Target, an SRPBCC family protein from Actinomycetota: MLRRMDLTKYQHRDSVTVNAAPEAVYAVVADVTRIGELSPVCKRAQWTDDDHTRFTGDNETPERQWTTHCRVDVAEPGKEFAFINCGMDGTHELVRWSYTFAPAGDGTEVTEHWQVLPGYVEYVSGLAPGMDIEELLDGTVPRTKEGIAETLGNLKAVAES

Starting minibinder, 90 residues: MKLKELLNSPLENWSKKELKEKGFKLKLLGKPSEDTRVYEVYDTKSGNQDAVSAKINEEGKLKIRPINLDPGDGSFSNPNFDFDDEDDDE

Co-folded model of the target and the binder:
Amino acid sequence: MLRRMDLTKYQHRDSVTVNAAPEAVYAVVADVTRIGELSPVCKRAQWTDDDHTRFTGDNETPERQWTTHCRVDVAEPGKEFAFINCGMDGTHELVRWSYTFAPAGDGTEVTEHWQVLPGYVEYVSGLAPGMDIEELLDGTVPRTKEGIAETLGNLKAVAES
Amino acid sequence: MKLKELLNSPLENWSKKELKEKGFKLKLLGKPSEDTRVYEVYDTKSGNQDAVSAKINEEGKLKIRPINLDPGDGSFSNPNFDFDDEDDDE
């Protein structure tokens, strides 16, 4: 790794309209213990502090299981819930996830945003310099778009039930 | 033995010879500390591959744990790694 990469192309936004009020949809997203109802990969999560500023997520695919450590970045009821994925060891800020909520008629337009952070490049370069970081980042974008669409669809179903 | 079974045996210690005999190839990706290696593991039987952390014990055997380097939702592996030549680290 020779220098800091431009990460502006390693992000994605998508939106869904949910027939529920912004504060009600926010409450589903901001309760991280419900992430297993929304995420195809993160099966469960738990707060790790009394102030609800940090949580862990237990992730599972057919091939493997791992736990990530996360930190809440924004918690504005009915407006935005955002957190930083700090990875398995919590040493670097790798990815920012954000959910914004805007009134849309009687319901809510929810936008999910994913952004790779500079800490990801630092982490991978230090841990696995043999990894082709650009190939990894290029490959994850289309799959992350699909995951976001699935999560938003699940959120709509849960919040409207 | 499948890749999934290797990743689900985090307490087992493997020699590189045992892993090769079971159909796995290792490509060194990094040495984050004296006793830790990061490898891409290729399962020659399935074509599946993934990144792993390997802790080296006093006998030189590897205790393998999954790691996640995918900044998306966590399941990407790099299928274009060249595994024709294995580099052993010391």

At the site, a long binder loop lies across the target's strands and helices. Its Pro71 rests against target Val116, Tyr120, Leu137 and Thr140. Nearby, binder Asp50 forms a salt bridge with target Arg64, and binder Leu29 shares a backbone hydrogen bond with target Gly130. Nothing here is measured: all structures and effects on binding are model predictions.

## Trial 1: D73Y and S77R

The thing to know about D73Y with S77R is that the pair is predicted to strengthen the interaction. In the binder loop, Asp73 only grazes the target. Tyr73 settles against target Pro40, Val41, Trp97, Thr144 and Gly147, and hydrogen-bonds to Glu112, Thr151 and the Gly147 backbone. Tyrosine suits such a pocket, offering a ring for nonpolar surfaces and a hydroxyl for polar partners. Binder Arg77 adds a salt bridge to target Glu63, where serine had no lasting contact. Either mutation may contribute, and both enter the running best.

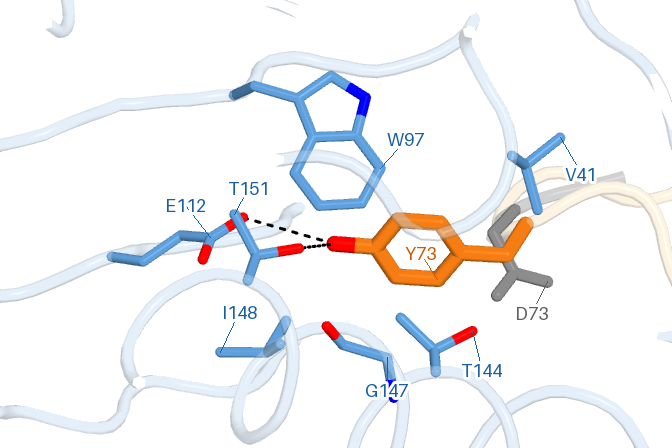
D73Y near target Trp97, Glu112 and Thr151, with the old side chain gray, the new one orange and target residues blue. The close-ups each come from a single predicted structure, whose polar contacts are dashed; a bond that most other predictions lack is treated as absent in the text.

## Trial 2: N68Q

For N68Q, predicted binding moves downward. Binder loop residue Asn68 hydrogen-bonds to target Arg64 and lies against Trp66, whereas Gln68 exchanges both for contact with Met88. The amide is the same, so the extra methylene probably makes the fit poorer. Asn68 stays.

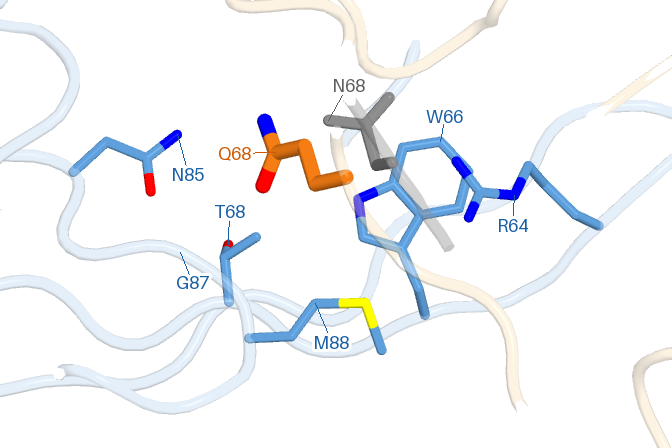
N68Q with target Arg64, Trp66 and Met88.

## Trial 3: F76L

Predicted binding after F76L is better than that of the running best. Binder Phe76 leans on target Leu136, while Leu76 lies against Glu63. Neighboring Ser75 gains a backbone hydrogen bond to target Arg64 as binder Ile67 loses one. Leucine's shape may let the loop settle more comfortably, and it is carried forward.

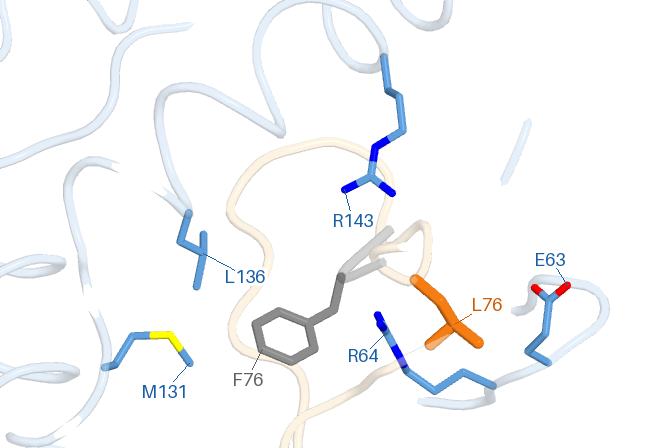
F76L with target Glu63, Arg64 and Leu136.

## Trial 4: N68Q

Computed affinity decreases when N68Q is tried on the updated running best. Binder Gln68 retains the hydrogen bond to target Arg64 and the Trp66 contact, and reaches Met88. However, binder Gly74 and Ser75 lose their backbone bonds to Arg64, although Ile67 regains its own. The longer side chain seems to unsettle the loop and is not kept.

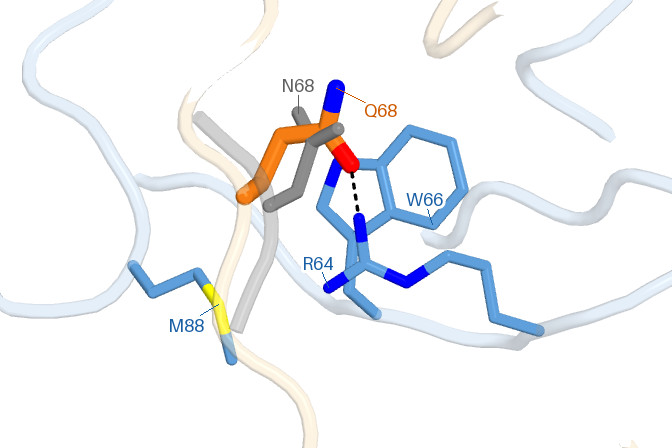
N68Q beside target Arg64, Trp66 and Met88.

## Trial 5: N68L and S75L

It seems that N68L with S75L is strongly unfavorable to predicted binding. Binder Leu68 touches target Trp66 and Met88 but has no amide to bond with Arg64. At binder position 75, leucine meets target Thr61, giving up serine's backbone bond to Arg64 and its contact with Arg143. Lost polar anchoring is a plausible cause, though the two effects cannot be separated. Both are discarded.

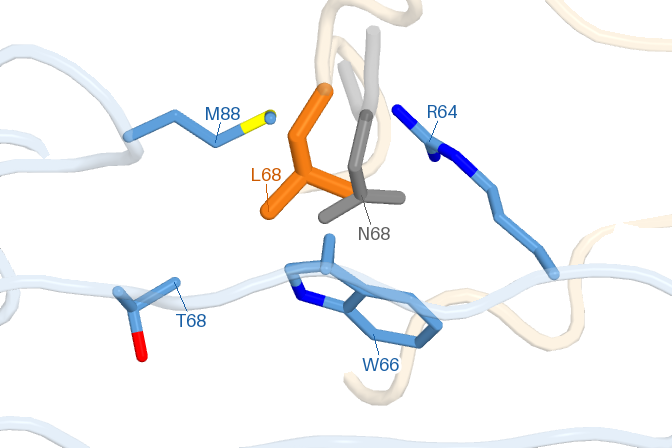
N68L with target Arg64, Trp66 and Met88.

## Trial 6: K4R, V38L and I67L

Together, K4R, V38L and I67L are predicted to strengthen the interaction. In the binder's first helix, Lys4 pairs with target Glu60; Arg4 pairs with Glu63 instead and touches Pro62. Binder Leu7 and Asn8 also engage this target loop. On the second binder strand, Leu38 extends valine's contact with target Leu127 to Ala128, and loop residue Leu67 packs against Leu127, which isoleucine only brushed.

Charge pairing and closer nonpolar packing could both help, despite lost contacts from binder Leu29 and Pro32 to that patch. All three mutations are carried forward.

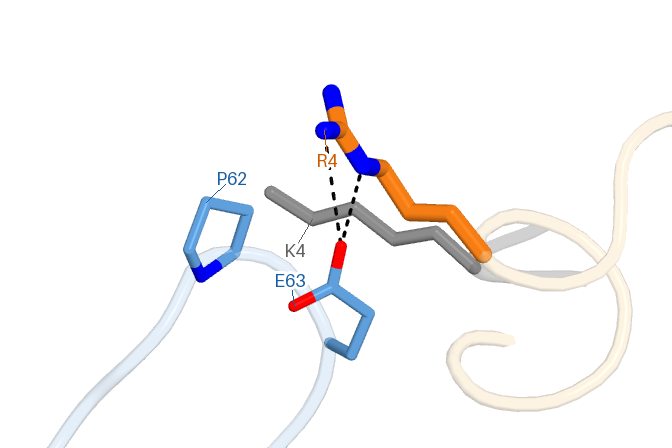
K4R with target Pro62 and Glu63, the old binder superimposed on the new pose.

## Trial 7: L76I

With L76I, predicted binding moves sharply downward. Both binder side chains touch target Glu63, but binder Tyr73 loses its hydrogen bond to target Glu112, and binder Asn68 leaves Met88. Isoleucine branches closer to the backbone, which may distort the loop. Leu76 stays.

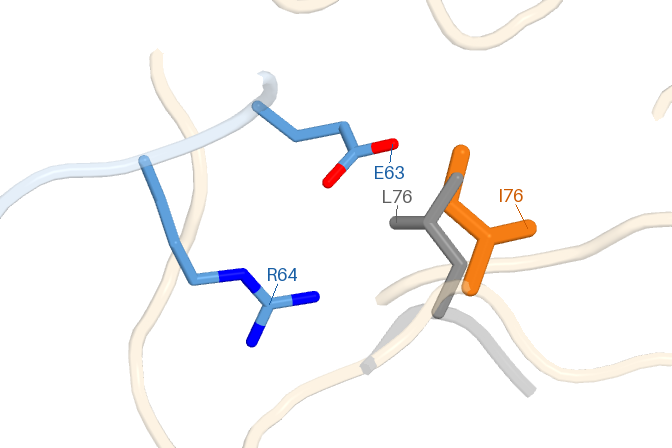
L76I with target Glu63 and Arg64.

## Trial 8: D70N

Modelled binding after D70N is far worse than that of the running best. Binder Asp70 rests on target Thr140, which Asn70 scarcely reaches. More distant links also disappear, including binder Arg4's salt bridge to Glu63 and Leu29's backbone bond to Gly130. The negative charge may help position the loop, but the local contacts do not explain so large an effect. Asp70 is retained.

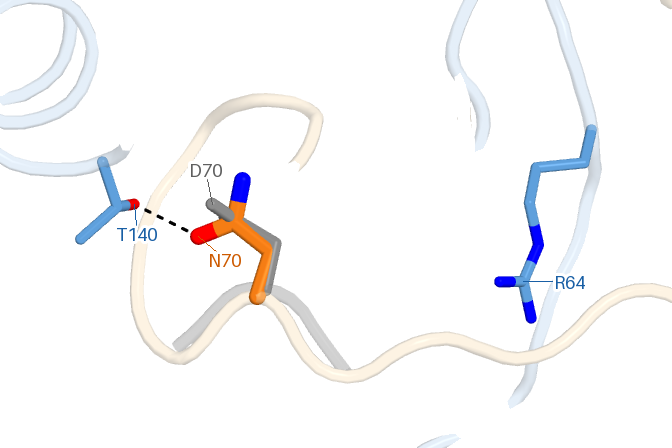
D70N with target Arg64 and Thr140.

## Trial 9: G30W, N68Q and R77Y

Predicted affinity decreases greatly following G30W, N68Q and R77Y. On the first binder strand, Trp30 covers target Ala128 through Met131, where glycine only skimmed Pro129. Binder Gln68 trades target Trp66 and Met88 for Leu94. Binder Arg77 lies on target Leu136 and Gly139 in the running best, and Tyr77 keeps only Leu136. The binder shifts, pulling its Arg4 off Glu63, so the added bulk appears to cost existing contacts. None is kept.

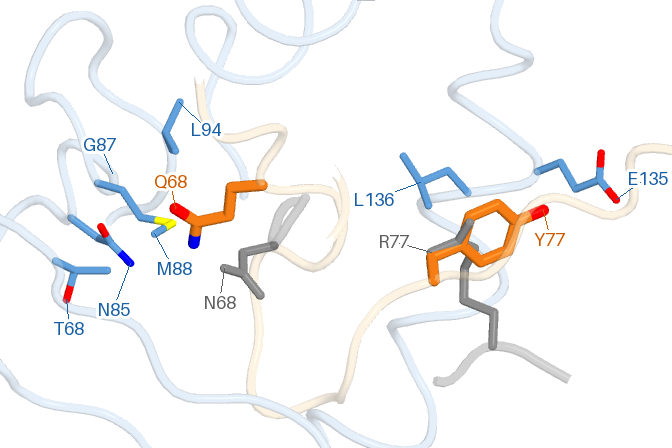
N68Q and R77Y with target Met88, Leu94 and Leu136.

## Trial 10: P66Q, Y73F and R77N

The combination of P66Q, Y73F and R77N appears highly unfavorable to predicted binding. The binder cannot be placed reliably, so its new contacts are unknown. Chemically, it loses the rigid strand proline that touches target Arg64, the tyrosine hydroxyl suited to Glu112 and Thr151, and the long side chain over Leu136. Any of these could matter, and the running best stands.

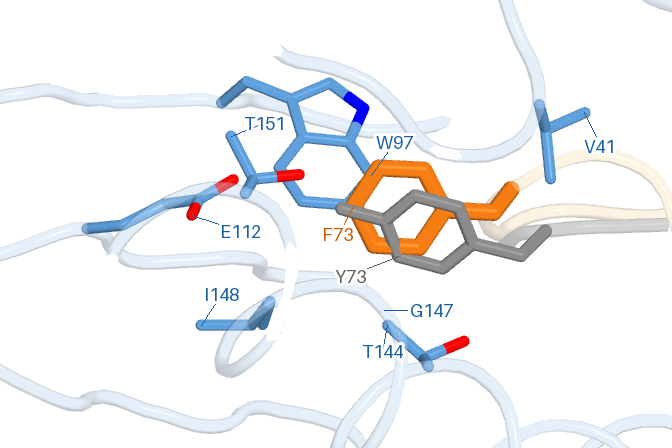
Y73F with target Trp97, Glu112 and Thr151.

## Trial 11: P66I and Y73Q

P66I with Y73Q is predicted to weaken the interaction greatly. Binder Ile66 preserves proline's contact with target Arg64 and adds Gln65. Binder Gln73 still touches target Val41 and Trp97 and makes backbone hydrogen bonds with Thr140 and Thr144, but lacks tyrosine's bonds to Glu112, Thr151 and Gly147. An underfilled pocket is a likely cause, although losing proline's rigidity may contribute. Neither is kept.

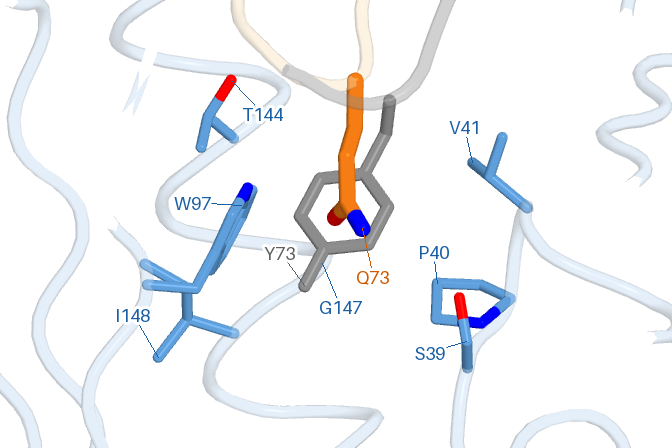
Y73Q with target Val41, Trp97 and Thr144.

## Trial 12: N68Q

For N68Q on the present running best, the predicted direction is steeply downward. Binder Asn68 sits against target Trp66 and Met88; Gln68 keeps Trp66 and hydrogen-bonds to Arg64. Meanwhile, binder Arg4 loses its salt bridge to Glu63 and Asn8 its bond to Pro62. A new local bond apparently cannot offset those losses, and Asn68 stays.

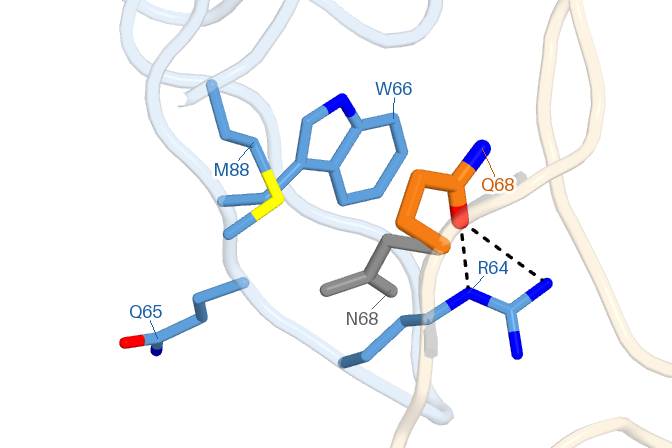
N68Q among target Arg64, Gln65, Trp66 and Met88.

## Trial 13: N68F

Expected binding after N68F is far worse than that of the running best. Binder Phe68 keeps asparagine's contacts and adds target Arg64, yet binder Arg4 loses its salt bridge to Glu63 and Leu7 leaves that residue. Every replacement tried at position 68 is larger than asparagine, suggesting limited room. The mutation is dropped.

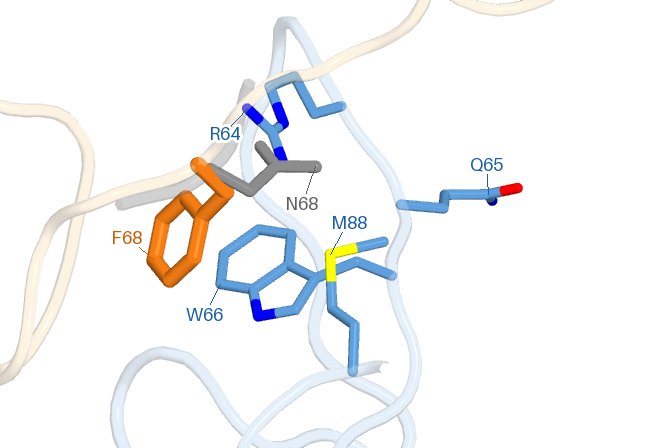
N68F with target Arg64, Trp66 and Met88.

## Trial 14: Q49Y and L76F

Computed affinity decreases sharply following Q49Y and L76F. On the third binder strand, Gln49 grazes target Glu135, while Tyr49 finds no stable partner. Binder Phe76 returns from target Glu63 to Leu136, and binder Leu7 and Asn8 lose their hold on Glu63 and Pro62. This agrees with the earlier preference for leucine, though Tyr49 may share responsibility. Both are discarded.

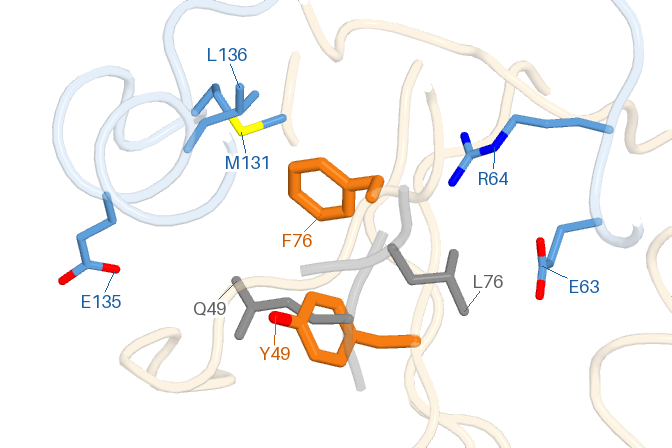
L76F and Q49Y with target Glu63, Glu135 and Leu136.

## Trial 15: D70Y

D70Y seems strongly unfavorable to predicted binding. Binder Tyr70 rests on target Leu136 in place of Thr140, and the binder shifts, losing the same Glu63 salt bridge and Gly130 backbone bond as with D70N. Both replacements remove a negative charge, suggesting that it matters. Asp70 stays.

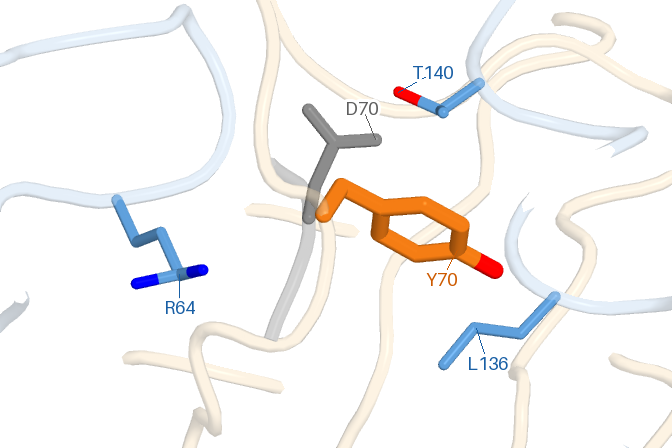
D70Y with target Arg64, Leu136 and Thr140.

## What the target wants

The overall best design comes from trial 6 and carries K4R, V38L, I67L, D73Y, F76L and S77R. It is predicted to bind far better than the start, with a confidently modelled interface.

Final sequence: MKLRELLNSPLENWSKKELKEKGFKLKLLGKPSEDTRLYEVYDTKSGNQDAVSAKINEEGKLKIRPLNLDPGYGSLRNPNFDFDDEDDDE

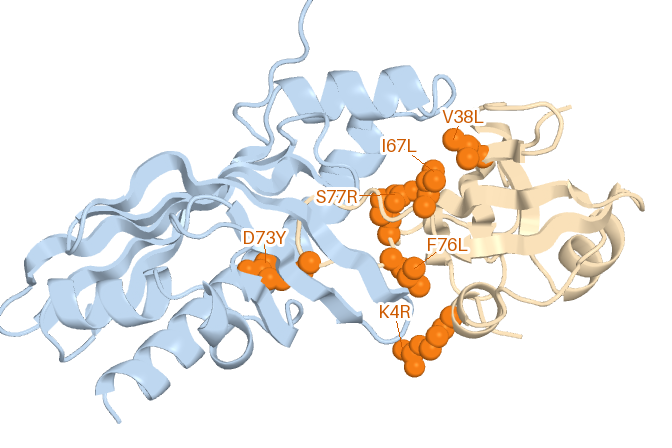
The final complex, with the target pale blue, the binder pale orange and side chains that differ from the start as orange spheres.

The predictions favor a binder loop that places Tyr73 among target Val41, Trp97 and Ile148, within hydrogen-bonding reach of Glu112 and Thr151, while Pro71 rests on Val116 and Tyr120. They prefer compact Asn68, acidic Asp70 and leucine at binder position 76. Target Arg64 is held by binder Asp50, Pro66 and the backbone of Gly74 and Ser75.

Around this core, the favored design offers Arg4 to target Glu63, Leu38 and Leu67 to target Leu127, and Arg77 to target Leu136, although none of these mutations is tested alone. The predictions argue against enlarging binder position 68, neutralizing position 70, using isoleucine or phenylalanine at 76, and combinations that replace Pro66 and Tyr73.